This site poses a problem of mixed chemistry: a binder has to cover aromatic and aliphatic side chains spread over strands, loops and a helix, while also accommodating the charged groups among them. The target is a nuclear transport factor 2 family protein from Catalimonadaceae, possibly just one domain of it.

Target sequence: MKHIQYLFVLPFLLLMACGPSEEEKFEQQVRSRAIEYFSTYQKREDWNKFLSFYHPKVTFTDAALKTRTRGLEDFKEFYNWPDSNFQKISPAQKHLELQDIITQDSLVVARGHFNPFYWHGEKQEWTGGFTIWLYFDKDLKIRHQVDYIQYPASVILSARR

The starting design is an 85-residue minibinder that meets the site with two helices.

Starting sequence: MKKKTKLEKILIKQIIFNVVQDVFLEFVEDEDDDGISPESLDKLYDEFYEVMDKVSEKFENSDNDDLDELEEELEEELQKVIKRR

In silico complex, binder last:
């Protein structure tokens, strides 16, 4: 009778006393890093900080444009925030709004939309949203990224010509 | 009835997104020298996304995990939109 009670009580107490596992702690770090990444992205001001999230050998895909980049230098040419053709409607406007962020292990999937902006002096009001997939490595660097951005058809066509 | 997770629903949207882009780009390449206006292409693309939303909602809310069936149904519906124009 008493030995059976110890068997049931001991496992139950161990389960209740467990803190976050090493995997749960890492996932929390990944989530926090992704929140910082999107905070940097929505401001769209600090290019060097934005690049600091990436592994030097990052691989990237834009699914709508069917574009792939390999390595950070190739990625920089695509994401190219210093391009003077981009301008926020106002300096204080967030460039994007997040609607959902899902973390599973080292993967982050974020959904949201872009706020209006100017591109080559023309106002862009994209009605579609985005889904961005971030694959973090053990050092909390983005090793692989896939963007699913619902661009206007005119943007798609311009990029393919 | 098994409910899909948020991640599974997003994976379905990703598959649909890729099919929509492939069909649209193939149409544009095939019809590029027919003089289709940019406005007509924008409207077609918007109609494609309406089909995407309908098929996505149907598949996300069902027990059907047959991704080949999803892609075939989606391509068929997109071609119907093209032929109606």
């Amino acid at each position: 009778m008493k030995h059976i009670q110890y068997l049931f009580v001991l496992p139950f107490l161990l389960l209740m006393a467990c803190g976050p596992s090493e995997e749960e702690k890492f996932e929390q770090q990944v989530r926090s890093r992704a929140i910082e990444y999107f905070s940097t992205y929505q401001k769209r001001e600090d290019w060097n900080k934005f690049l600091s999230f990436y592994h030097p050998k990052v691989t990237f895909t834009d699914a709508a444009l069917k574009t792939r980049t390999r390595g950070l230098e190739d990625f920089k040419e695509f994401y190219n925030w210093p391009d003077s053709n981009f301008q926020k409607i106002s300096p204080a406007q967030k460039h994007l709004e997040l609607q959902d962020i899902i973390t599973q292990d080292s993967l982050v999937v974020a959904r949201g939309h872009f706020n209006p902006f100017y591109w080559h002096g023309e106002k862009q009001e994209w009605t579609g949203g985005f889904t961005i997939w971030l694959y973090f490595d053990k050092d909390l660097k983005i090793r692989h990224q896939v963007d699913y951005i619902q661009y206007p058809a005119s943007v798609i066509l311009s990029a393919r010509r | 009835m098994k409910k899909k997770t948020k991640l599974e629903k997003i994976l379905i949207k990703q598959i649909i997104f890729n099919v929509v882009q492939d069909v649209f780009l193939e149409f544009v390449e095939d019809e590029d020298d027919d003089g289709i206006s940019p406005e007509s292409l924008d409207k077609l693309y918007d109609e494609f996304y309406e089909v995407m939303d309908k098929v996505s909602e149907k598949f996300e809310n069902s027990d059907n995990d047959d991704l080949d069936e999803l892609e075939e149904e989606l391509e068929e519906e997109l071609q119907k939109v093209i032929k109606r124009r």

All structures and binding effects here are computed, with none measured. Residues named below with numbers under 50 are the binder's, and the rest are the target's.

## Step 1: position 45

Y45, on the binder's second helix, rests against the target's P152 and A153. What does Y to E at position 45 do?

Result: Predicted binding is far weaker, and no reliable complex emerges. A charged carboxylate probably cannot replace a ring on this nonpolar patch. The starting design remains the running best.

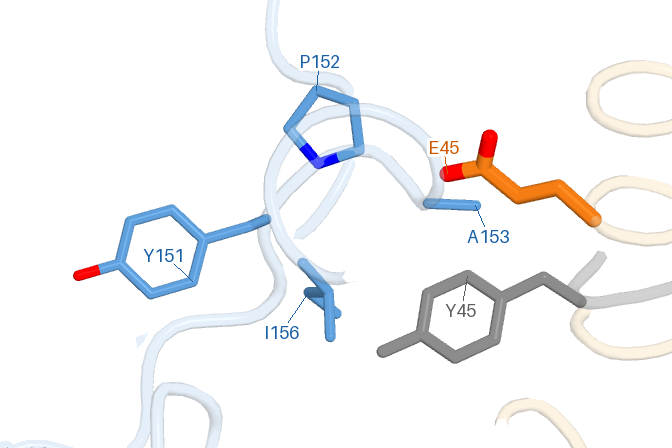
Y to E at position 45 near Y151, P152, A153 and I156, with the old side chain gray, the new one orange and target residues blue. These views use one predicted model apiece and draw its polar contacts as dashes; the discussion ignores those that don't recur across predictions.

## Step 2: positions 17 and 42

First-helix F17 touches the target's A63, A64, Y148, I149 and Q150, while second-helix D42 grazes A153 and S154. How do F to L at position 17 and D to E at position 42 fare together?

Result: The pair underperforms in silico and is dropped. E42 reaches A153 and new hydrogen bonds form elsewhere, but L17 misses both alanines. That loss may be responsible, though this step cannot separate the swaps.

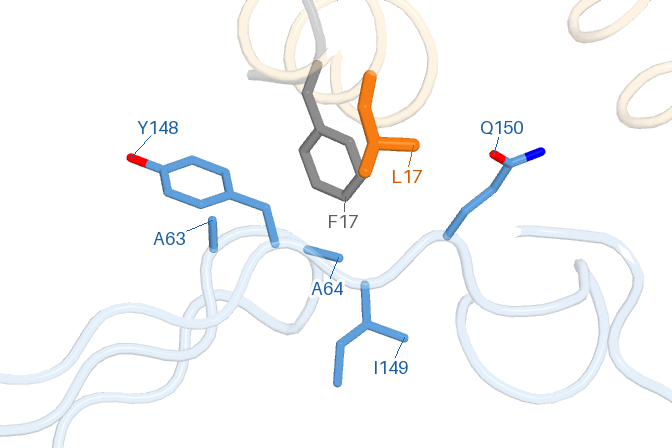
F to L at position 17, with A63, A64, Y148, I149 and Q150.

## Step 3: position 28

V28, on the first helix, meets the target's L157. What follows from V to K at position 28?

Result: Computed binding goes down, so valine stays. Lysine still touches L157, but likely brings an unwelcome charge to a hydrophobic contact.

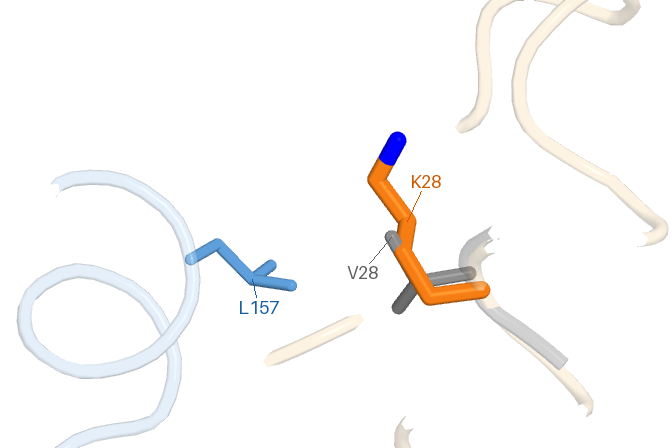
V to K at position 28, beside L157.

## Step 4: positions 17 and 25

F17 spans the target's A63, A64 and Y148 to Q150, and L25, further along the helix, contacts K66 and R160. What about F to H at position 17 with L to W at position 25?

Result: Predicted affinity decreases sharply, the placement becomes uncertain, and neither swap is kept. Histidine's polarity, tryptophan's bulk or both could be the cause.

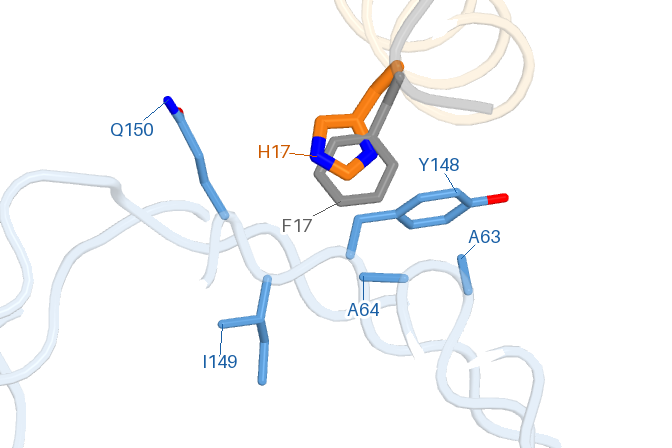
F to H at position 17, with A63, A64, Y148, I149 and Q150.

## Step 5: position 24

First-helix F24 lies against the target's A153. How does F to N at position 24 compare?

Result: It badly underperforms in silico, yielding no trustworthy arrangement. A small polar amide probably leaves the nonpolar face of the target's helix poorly covered. F24 stays.

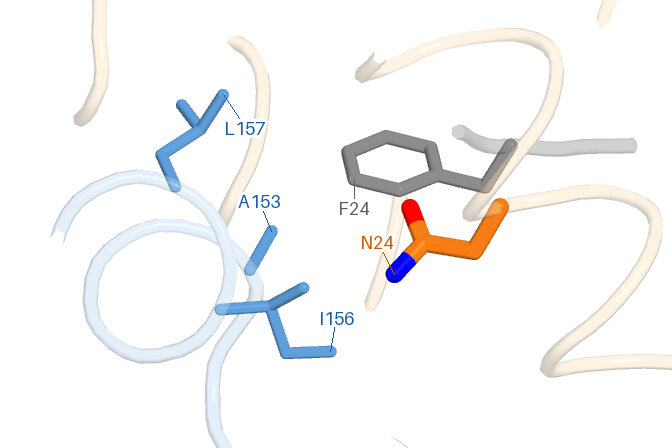
F to N at position 24, near A153, I156 and L157.

## Step 6: positions 24 and 29

F24 contacts the target's A153, and nearby E29 just brushes R160. What comes of F to D at position 24 plus E to Q at position 29?

Result: Computed binding goes down steeply, with no dependable complex, and both are discarded. Step 5 suggests that losing the ring could suffice; the effect of Q29 is unknown.

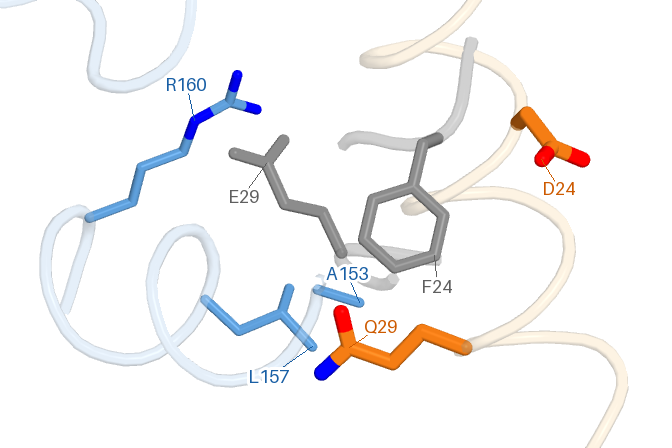
F to D at position 24 and E to Q at position 29, with A153, L157 and R160.

## Step 7: position 49

Second-helix Y49 leans on the target's Q150. What is the effect of Y to F at position 49?

Result: Predicted affinity increases, making this the running best. The ring still meets Q150, while Q21 and D42 gain hydrogen bonds to the backbone of A64 and S154, respectively. Shedding the hydroxyl may let the helices settle better.

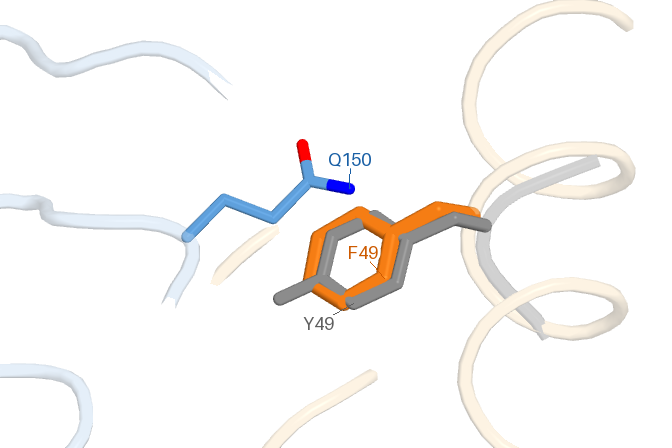
Y to F at position 49, beside Q150.

## Step 8: position 49

F49 now supplies the contact with the target's Q150. Where does F to L at position 49 lead?

Result: Predicted binding is much weaker, so F49 stays. Leucine makes no lasting target contact, and the binder loses its hold on A63 and its hydrogen bond to A64. An aromatic ring's reach seems necessary.

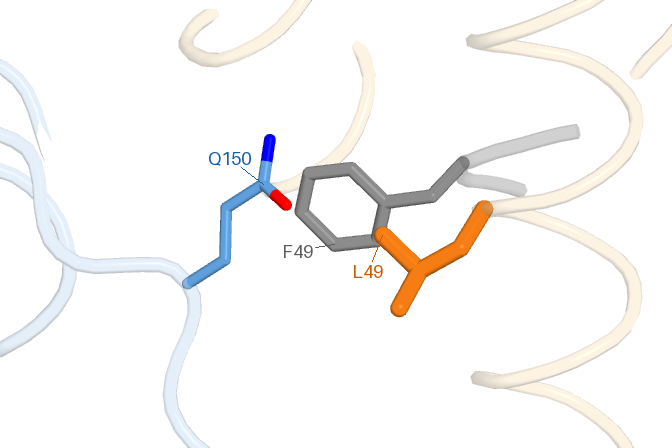
F to L at position 49, near Q150.

## Step 9: position 6

K6, early in the first helix, touches the target's I102 and forms a salt bridge with D100. What happens with K to E at position 6?

Result: Computed binding is essentially unchanged, and K6 is retained. Glutamate pairs with R111 instead, apparently trading one salt bridge for a comparable one.

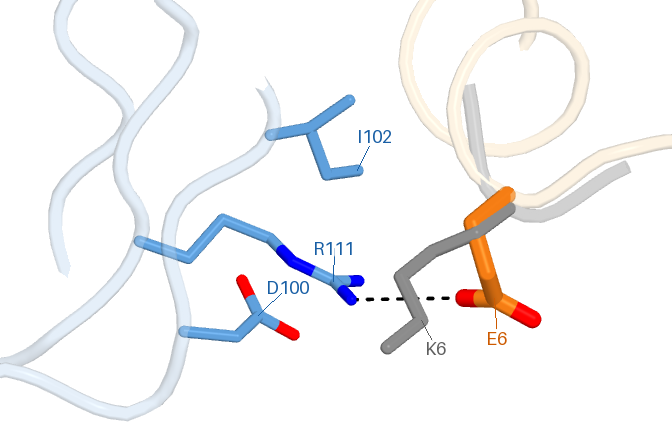
K to E at position 6, with D100, I102 and R111.

## Step 10: positions 13 and 21

On the first helix, K13 has no stable partner, while Q21 touches the target's A64 and hydrogen-bonds to its backbone. What do K to E at position 13 and Q to V at position 21 bring?

Result: The pair outperforms in silico and becomes the running best. E13 forms a salt bridge with R111, and V21 keeps the A64 contact without the hydrogen bond. Nonpolar contacts with W133, I156 and L157 appear, though Q14 and D42 each lose a hydrogen bond. Charge pairing, hydrophobic fit or both may explain the gain.

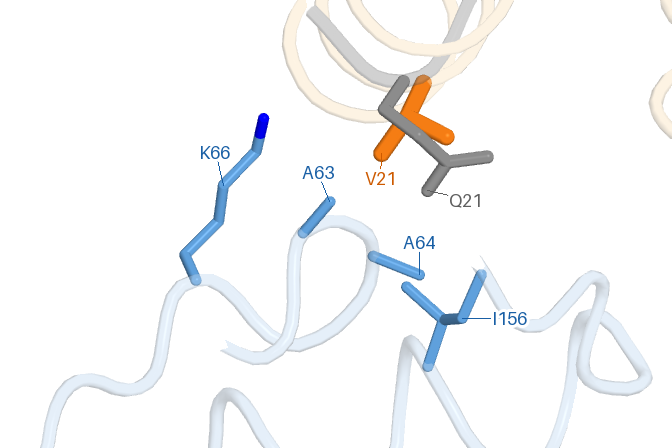
Q to V at position 21, with A63, A64, K66 and I156.

## Step 11: position 17

F17 still bridges the target's A63 and A64 to Y148, I149 and Q150. What does F to L at position 17 do alone?

Result: Predicted affinity decreases, and the swap is rejected. As in step 2, leucine keeps Y148 to Q150 but misses the alanines. It seems too small to span both sides.

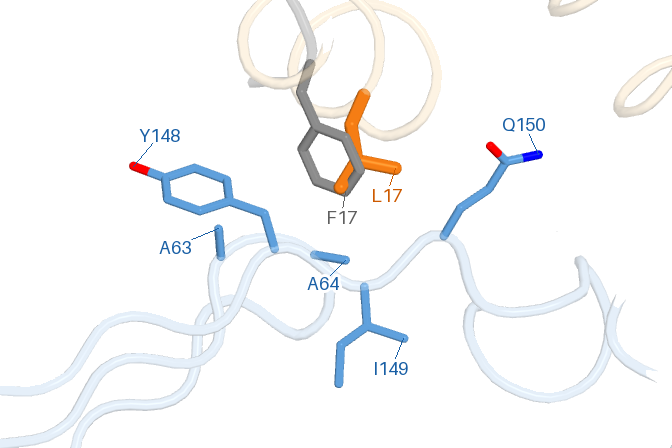
F to L at position 17, among A63, A64, Y148, I149 and Q150.

## Step 12: position 17

With F17 lying between those same target residues, how does F to D at position 17 fare?

Result: Computed binding goes down drastically, and no credible complex forms. Aspartate probably both leaves a gap and buries a charge. F17 stays.

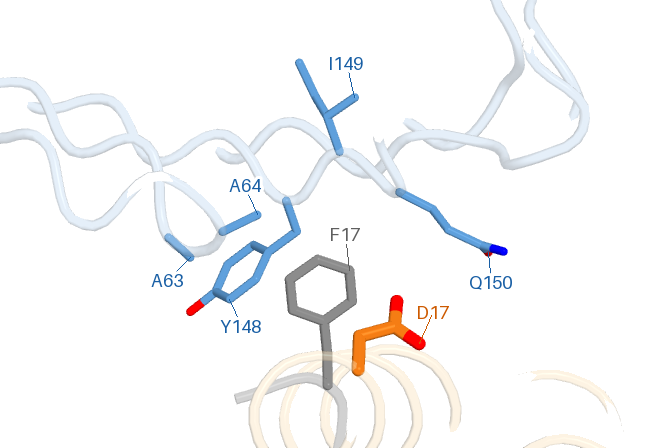
F to D at position 17, near A63, A64, Y148, I149 and Q150.

## Step 13: position 29

In the running best, E29 forms a salt bridge with the target's R160. Does E to D at position 29 matter?

Result: Predicted affinity holds about level, and E29 remains. The shorter acid makes the same bridge, suggesting some latitude in length.

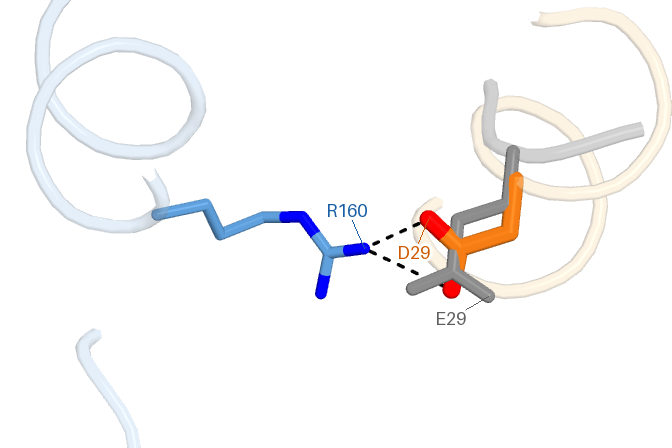
E to D at position 29, beside R160.

## Step 14: position 14

First-helix Q14 sits against the target's T131, W133 and Y148. What does Q to S at position 14 change?

Result: Predicted binding is stronger, giving a new running best. Serine gives up T131 but touches both rings and hydrogen-bonds to W133. A small hydroxyl-bearing side chain likely fits this space more comfortably.

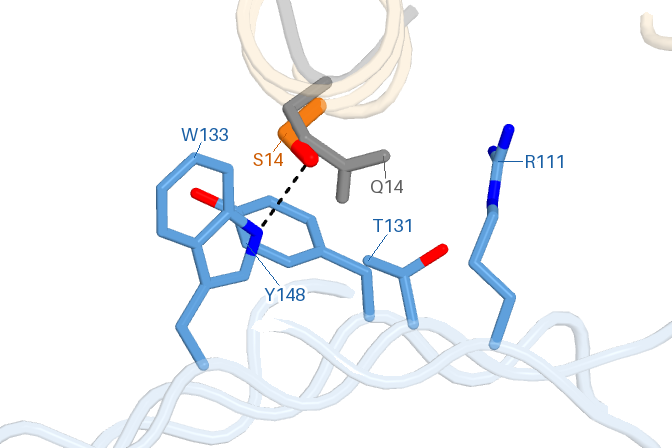
Q to S at position 14, with R111, T131, W133 and Y148.

## Step 15: position 14

S14 hydrogen-bonds to the target's W133 and also touches Y148. How about S to I at position 14?

Result: It underperforms in silico by a wide margin, so serine stays. Isoleucine touches both rings but cannot make the hydrogen bond. L7 and I10 lose W133, and L7 also loses Q104, as though the branched side chain props the helix away.

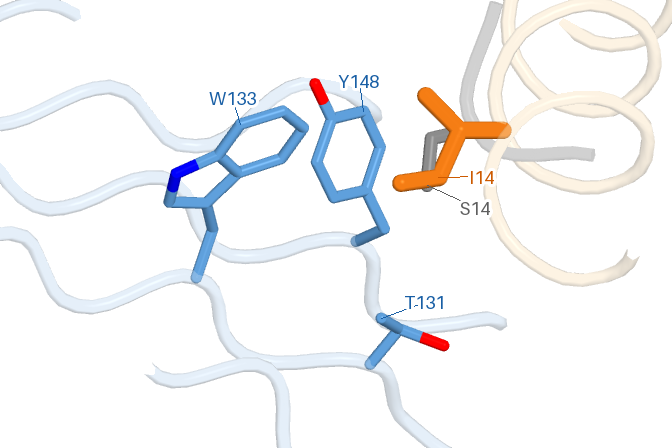
S to I at position 14, with T131, W133 and Y148.

## Step 16: position 41

Second-helix L41 only skims the target's A153 and L157. What follows from L to Y at position 41?

Result: Computed binding stays about the same, and L41 is kept. Tyrosine meets L157 and D42 gains hydrogen bonds to the target's backbone, but F24 loses L157, L25 loses I156 and Y45 loses its hydrogen bond to Y151. These changes plausibly cancel.

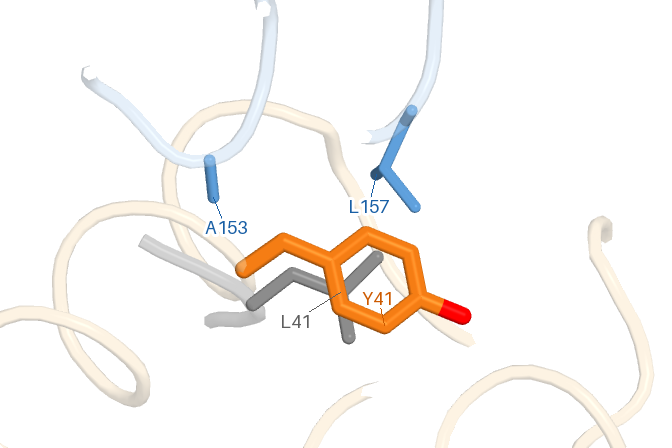
L to Y at position 41, near A153 and L157.

## Step 17: position 29

E29 still pairs with the target's R160. What does E to D at position 29 do with S14 present?

Result: Predicted binding is again similar, and E29 stays. The salt bridge persists, while other contacts reshuffle to no evident net effect.

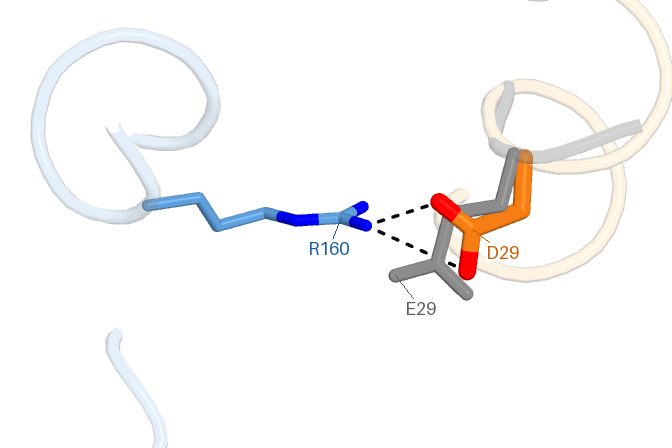
E to D at position 29, with R160.

## Step 18: positions 13 and 14

E13 pairs with the target's R111, and S14 touches Y148 and hydrogen-bonds to W133. How do E to D at position 13 and S to T at position 14 compare?

Result: Predicted affinity decreases, and neither is adopted. D13 keeps the salt bridge. T14 touches both rings without the hydrogen bond, and L7 loses Q104 and W133. The resemblance to step 15 hints at branching as the cause, but D13 may contribute.

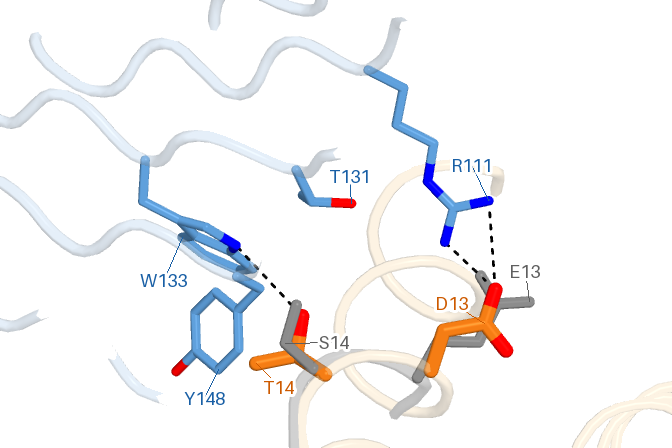
S to T at position 14 and E to D at position 13, with R111, T131, W133 and Y148.

## What this target wants

The overall best is the design from step 14, carrying E13, S14, V21 and F49. Its predicted binding is far stronger than the starting design's, with a confidently modelled interface.

Final sequence: MKKKTKLEKILIESIIFNVVVDVFLEFVEDEDDDGISPESLDKLYDEFFEVMDKVSEKFENSDNDDLDELEEELEEELQKVIKRR

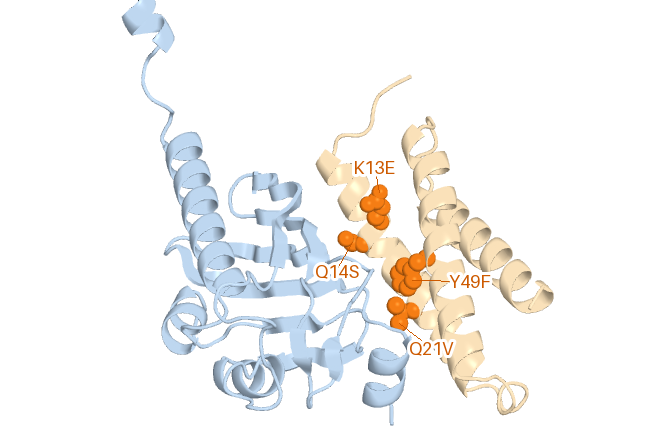
The final complex, with the target pale blue, the binder pale orange and side chains that differ from the start as orange spheres.

The predictions favor aromatic rings at four binder positions: F17 between the target's A63–A64 and Y148–Q150, F24 against A153 and L157, Y45 along Y151–A153 and I156, and F49 on Q150. They prefer a small, unbranched serine at 14 to hydrogen-bond with W133, and nonpolar valine over lysine at 28, beside L157. An acid at 13 facing R111 and valine at 21 against A64 are favored as a pair. L7, I10 and L11 also cover W133, though they go untested.

There is latitude at 6, where either charge finds a partner, at 29, where either acid pairs with R160, and at 41, which accepts leucine or tyrosine. The predictions argue against acids or small polar groups in place of the rings, leucine at 17 or 49, and branched side chains at 14.